# An antibody Fv against Mb0031, one variant at a time

An aspartate on a strand of Mb0031, an uncharacterized protein from Mycobacterium bovis, marked this binding site: both chains of the starting antibody Fv formed hydrogen bonds with it. Nothing was tested at the bench, and all structures and effects on binding were computed.

Target: MVSGSDSRSEPSQLSDRDLVESVLRDLSEAADKWEALVTQAETVTYSVDLGDVRAVANSDGRLLELTLHPGVMTGYAHGELADRVNLAITALRDEVEAENRARYGGRLQ

Starting Fv: VH: EVQLVQSGAEVKKPGASVKVSCKASGYTFTDYSIHWVRQAPGQGLEWIGYIIPENGEPTYRRKFQGRVTMTADTSTSTVYMELSSLRSEDTAVYYCARQQLLYLTFYLAYWGQGTLVTVSS VL: DVQVTQSPSSLSASVGDRVTITCRSSQSLSVKGEYNFLSWYLHKPGKAPQLLIYEASTRASGVPDRFSGSGSGTDFTLTISSLQPEDFATYYCQQLLFSPKTFGQGTKVEIK

Predicted structure:
Amino acid sequence: MVSGSDSRSEPSQLSDRDLVESVLRDLSEAADKWEALVTQAETVTYSVDLGDVRAVANSDGRLLELTLHPGVMTGYAHGELADRVNLAITALRDEVEAENRARYGGRLQ
Amino acid sequence: EVQLVQSGAEVKKPGASVKVSCKASGYTFTDYSIHWVRQAPGQGLEWIGYIIPENGEPTYRRKFQGRVTMTADTSTSTVYMELSSLRSEDTAVYYCARQQLLYLTFYLAYWGQGTLVTVSS
Amino acid sequence: DVQVTQSPSSLSASVGDRVTITCRSSQSLSVKGEYNFLSWYLHKPGKAPQLLIYEASTRASGVPDRFSGSGSGTDFTLTISSLQPEDFATYYCQQLLFSPKTFGQGTKVEIK
């Protein structure tokens, strides 16, 4: 029974053990939902592919892959290549930010 | 001058595989990626992926990952797309298209004539 | 996946009409306010898709002046200033910045 309280104010439909188990189950369910959200965020990836430069990031914004296709080094001046890589990285970061705002409402960031 | 000529129509049963060829001419085969796009009856265009012929590296849309294989044969200037575990939903016209890179731009200007693949029981 | 949505899904028009088709992307297709990764295609049954416009506004080689494209960011428009008999077809936009390279659902332009 609830210690220090009058049981007449609450129906005795649950034992103290049953109530504690219910609260623990609710907390476990909340933790599971939180873990699922975090796991989903870590496994979700976004990619930008300009045809000769491809970049991939996760929802945390970590760059997972940067691929330069053959011929990129001979098809552009050095400044043009850098601009194209930066263009891909910029687009990718903007995509991750926009998707995080829409999907998670900022709860994870 | 640039031409992409695809193999002929195919009829397959569910569970089979189909391999569509796309022979390129009129340009340096290894300089340009080849994309694959399909259209099922009454549906819109659906992008499948692309292959880089120089090193044979493909990129697939996730929906097709595990069922599609793209390869390139530089000796014949031909790319292939193989789709396995066919279902009736895979009935479509399949197109190859050459990626055009022009200073800071990317587009698909040159297309094969299409290959009808029919999957019927 | 980045979604591109066309409007309208279909329309009826007469030869000589001005036709406007819009394409809206779920993410910006403009990078540094200059580079727009959107193309427009014309597609007829039994034919390969034909590129009309690339980079949102640049006409492909051999495409008549009556076709024009505009827009930036998430909103793009294809305009046919005076519809011709050969223009009755289905039109698609495609975003080319993100993977996968998604197409809009199509806009069928039919004879009234």

Numbering is sequential along each chain. Antibody residues are labelled VH or VL, and unlabelled residues belong to the target.

That aspartate, D49, bonded with VH Y50, VL K101 and the backbone of VL L97. CDR-H2 lay against the H69–P70 loop, CDR-H3 against G51 and D52, and CDR-L1 along the helix bearing L87. Each variant was made from the template, meaning the best design so far.

## CDR-H3 and CDR-L3 around the central strand

VH T105->F left predicted affinity about the same. The CDR-H3 threonine had only grazed R84, and the phenylalanine found no lasting partner.

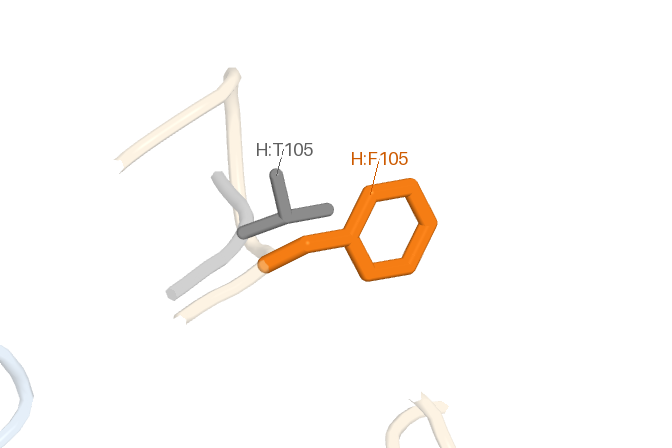
VH T105->F, with the old side chain gray and the new one orange; target residues, blue in other close-ups, are too distant to be drawn. Here and below, any dashes link polar atoms that lie close in one sampled model; the text counts only contacts that most of the models share.

VH L101->G/L104->F was also predicted to be neutral. VH L101 had rested on D52, while VH L104 had brushed R84. The variant could not be placed reliably on the target, so its contacts offered no explanation.

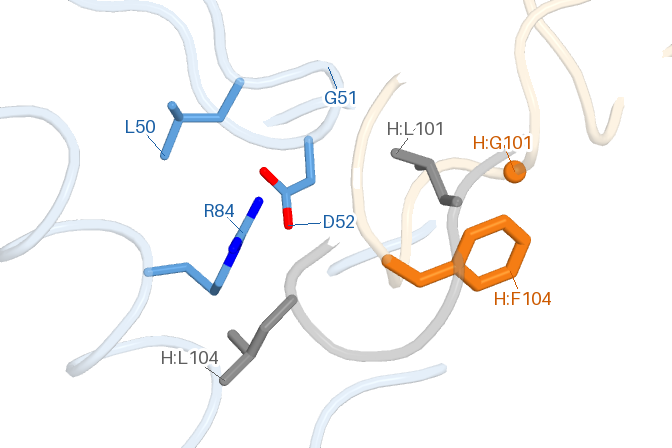
VH L101->G/L104->F beside target L50, G51, D52 and R84.

VL K101->E, in CDR-L3, gave a slightly poorer predicted binder. The lysine had donated a hydrogen bond to the backbone of D49. Glutamate cannot do that and might be repelled by the aspartate, although the new pose was too uncertain to confirm this.

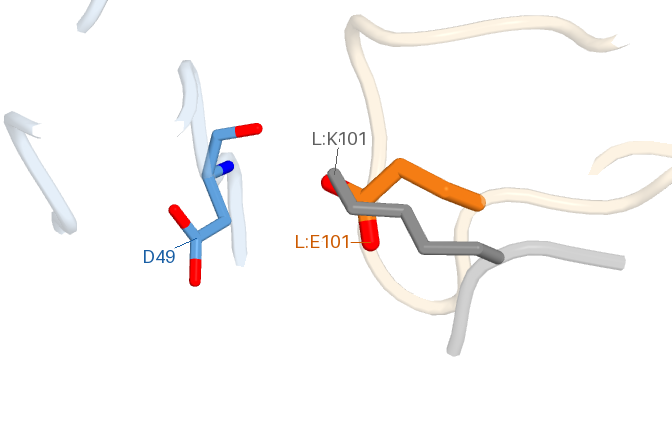
VL K101->E beside target D49.

VH Q99->L was predicted to be harmless. Leucine kept the packing against G51 but gave up glutamine's hydrogen bond to that backbone. New CDR-H3 contacts with R84 may have compensated. The starting Fv remained the template.

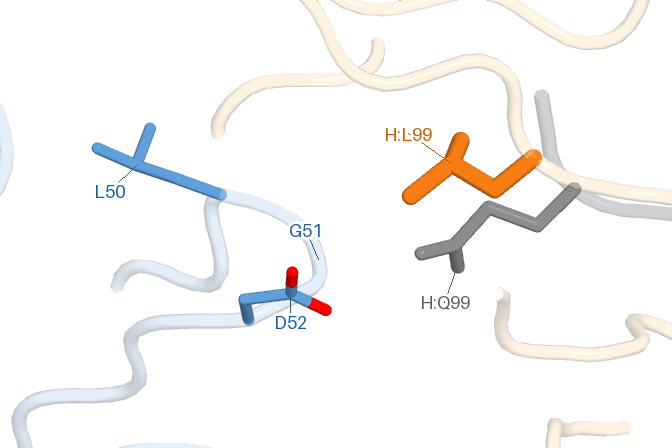
VH Q99->L with target L50, G51 and D52.

## CDR-H2 near R54 and P70

With VH T59->Y, predicted affinity increased, and the variant became the template. Threonine had scarcely reached R54, a strand residue, whereas tyrosine packed against it. An aromatic ring offers a broad face to an arginine side chain, which plausibly accounted for the gain.

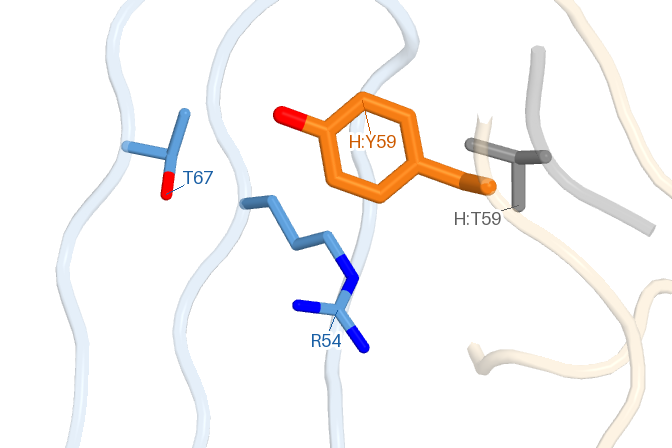
VH T59->Y with target R54 and T67.

VH E54->M/L102->P was a better predicted binder, and both mutations were carried forward. Methionine covered P70 and G71, where glutamate had met only P70. The CDR-H3 proline made only glancing contact with R84, much like the leucine before it, but may have restrained the loop. Elsewhere, VH L104 gained contact with D83 and VL K32 with L87. This variant alone could not apportion the credit.

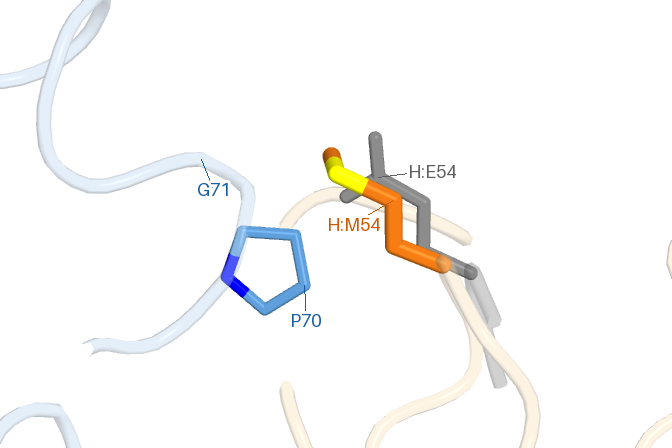
VH E54->M with target P70 and G71.

## CDR-L3 between strand and helix

VL F98->Y was predicted to be harmful. Both rings lay against V48 and E95, so the local contacts did not explain the loss. The added hydroxyl may have been costly to bury without a hydrogen-bond partner.

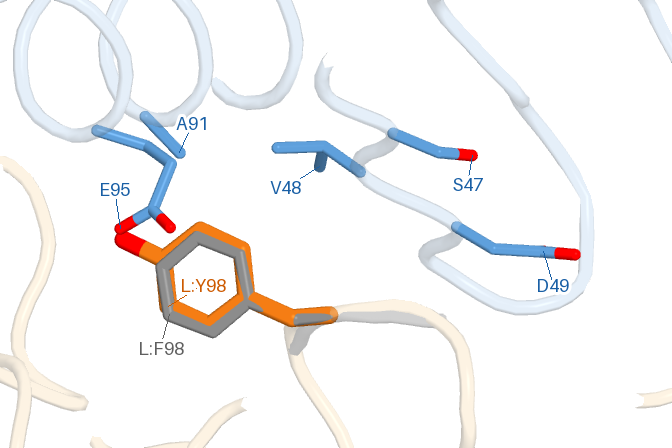
VL F98->Y among target S47, V48, D49, A91 and E95.

## CDR-H2 at positions 54 and 59

The reversion VH M54->E barely changed predicted affinity, and the template kept methionine. Glutamate held on to P70 and let go of G71. Since methionine was dispensable, the earlier paired gain probably owed more to VH L102->P.

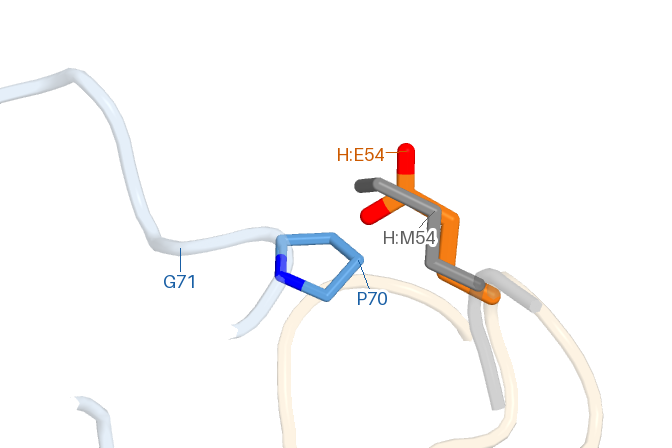
VH M54->E with target P70 and G71.

VH Y59->D decreased predicted affinity. Aspartate formed a salt bridge with R54, but it gave up the ring's packing and brought a negative charge close to D49. CDR-H2 also lost contacts with P70. Together these costs seemed to outweigh the bridge, showing why a charged partner has to be considered along with its neighbours.

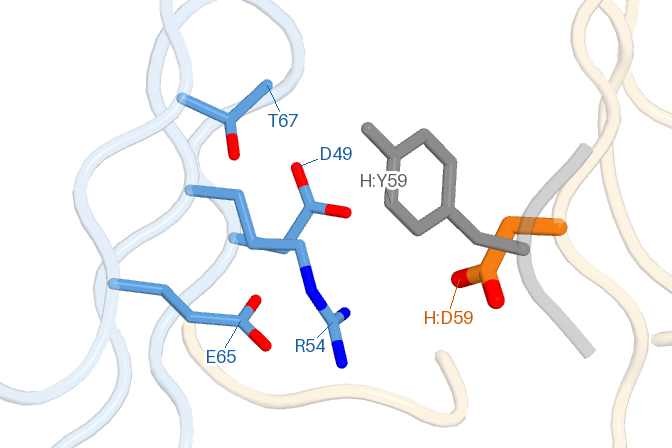
VH Y59->D among target D49, R54, E65 and T67.

## CDR-L1, CDR-H2 and CDR-L2

VL V31->A made little difference to predicted binding and was not kept. The CDR-L1 valine had spanned L87, T90 and A91 on the helix, while the smaller alanine reached only L87. A new salt bridge from VL K32 to D83 may have offset the loss.

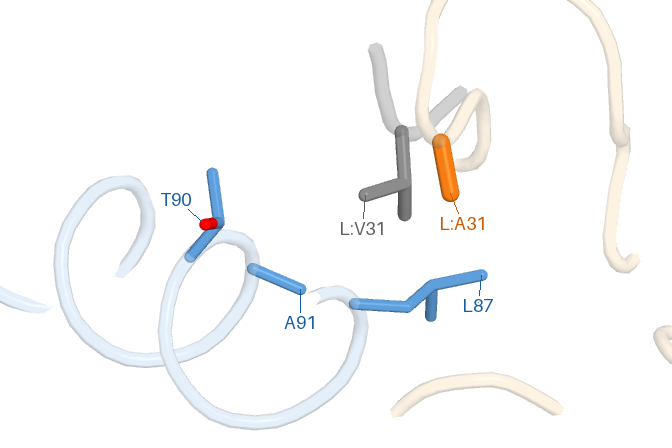
VL V31->A with target L87, T90 and A91.

VH I52->V/M54->D was a comparable predicted binder, leaving the template unchanged. The shorter valine retained H69 but lost P70. Aspartate also lost P70, stayed against G71 and formed a salt bridge with R17, perhaps an even trade of packing for charge pairing.

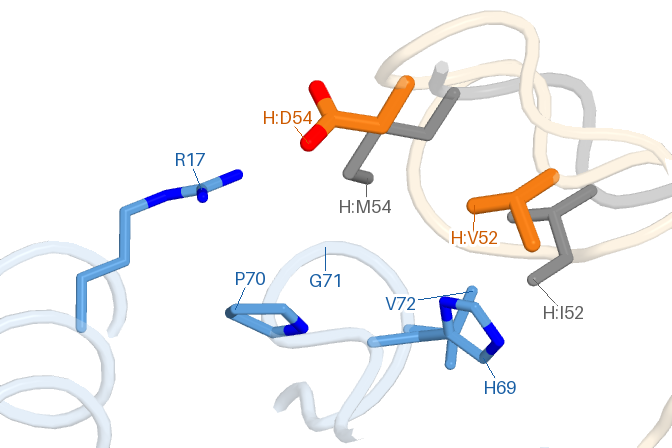
VH I52->V/M54->D with target R17, H69, P70, G71 and V72.

VL T58->K, in CDR-L2, produced a poorer predicted binder. Neither side chain made lasting contact with the target, so no direct interaction explained it. VH E57 now approached the like-charged D32, and VH R62 met A41, both outside the usual site, hinting that the modelled pose had shifted.

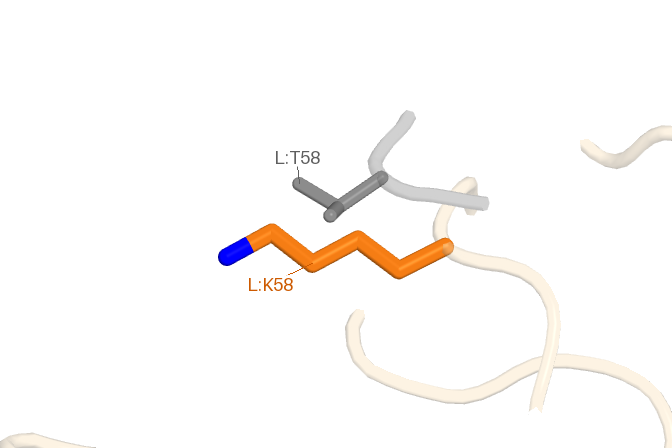
VL T58->K, with no target residue near enough to be drawn.

VL Q27->R/K32->W was predicted to be neutral and was not adopted. Glutamine had hydrogen-bonded to E99; arginine formed salt bridges with E95 and E99 and a hydrogen bond to Y46. Lysine had leaned on L87; tryptophan covered N86, L87 and T90 and hydrogen-bonded to T90. The cost of stripping water from polar groups may have cancelled the benefit of these richer contacts.

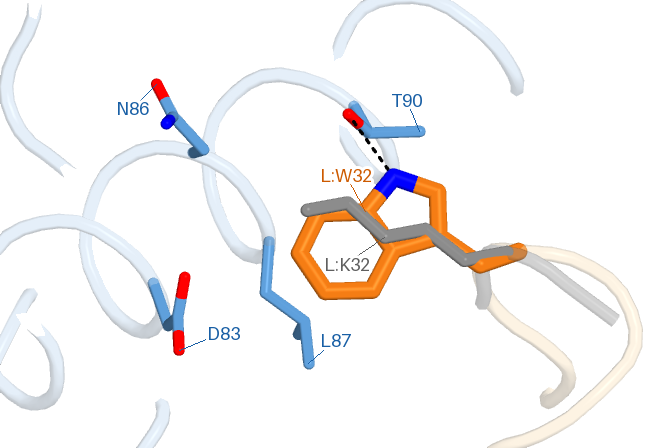
VL K32->W with target D83, N86, L87 and T90.

## CDR-H3 near D52 and R84

VH L104->G increased predicted affinity and joined the template. Leucine had packed against D83 and R84, whereas glycine only skimmed L50, G51, D52, Y76 and R84. Its own contacts did not explain the gain, but a small, flexible residue may have let the loop settle differently. In this model, VH Y103 formed a backbone hydrogen bond with D52 and lay against H69, G71 and Y76.

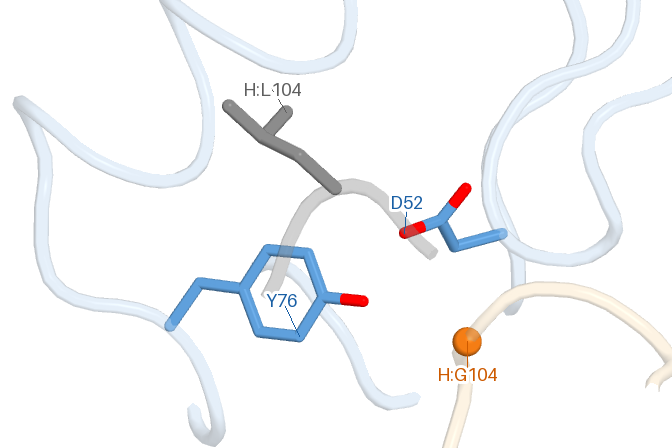
VH L104->G with target D52 and Y76, the old binder laid onto the new pose.

VH M54->E/T105->F left predicted affinity essentially unchanged and was set aside. Glutamate kept only P70 of methionine's contacts with H69, P70 and G71. Threonine had by now been hydrogen-bonding to R84 and the L50 backbone, both of which phenylalanine merely brushed. New packing of VH Y103 on G75 and VH F106 on D49 may have made up the difference.

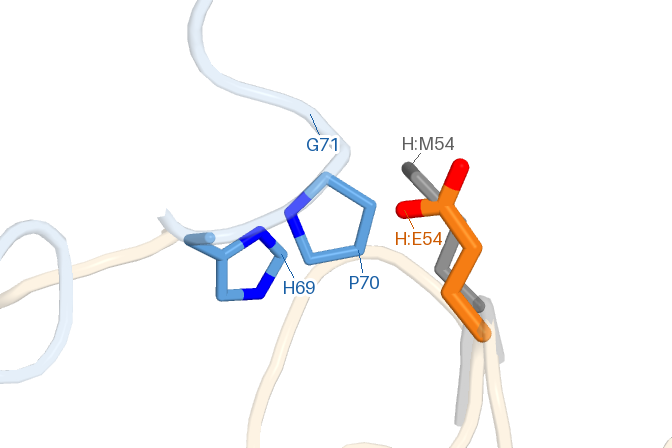
VH M54->E with target H69, P70 and G71.

## The whole interface

The best design carried VH E54->M/T59->Y/L102->P/L104->G, with VL unchanged. It was a far better predicted binder than the starting Fv, although its interface was modelled with only moderate confidence.

Final Fv: VH: EVQLVQSGAEVKKPGASVKVSCKASGYTFTDYSIHWVRQAPGQGLEWIGYIIPMNGEPYYRRKFQGRVTMTADTSTSTVYMELSSLRSEDTAVYYCARQQLPYGTFYLAYWGQGTLVTVSS VL: DVQVTQSPSSLSASVGDRVTITCRSSQSLSVKGEYNFLSWYLHKPGKAPQLLIYEASTRASGVPDRFSGSGSGTDFTLTISSLQPEDFATYYCQQLLFSPKTFGQGTKVEIK

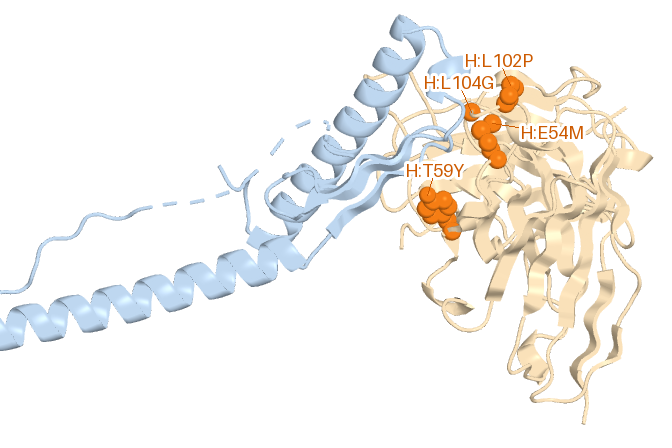
The final complex, with the target pale blue, the Fv pale orange and the side chains that differ from the start as orange spheres.

The predictions favored an interface centred on D49, held by the side chains of VH Y50 and VL K101 and the backbone of VL L97. Around it, they preferred tyrosine at VH 59 against R54 and phenylalanine at VL 98 against V48 and E95. In CDR-H3 they favored glycine at VH 104 and probably proline at VH 102, flanking the aromatic VH Y103. CDR-L1 supplied packing around L87, with some latitude in side-chain size, and VH 54 and VH 105 tolerated quite different chemistry.

The predictions argued against an acid near D49, plainly at VH 59 and slightly at VL 101. They also disfavored tyrosine at VL 98 and, for unclear reasons, lysine at VL 58. Extra salt bridges alone did not promise higher predicted affinity.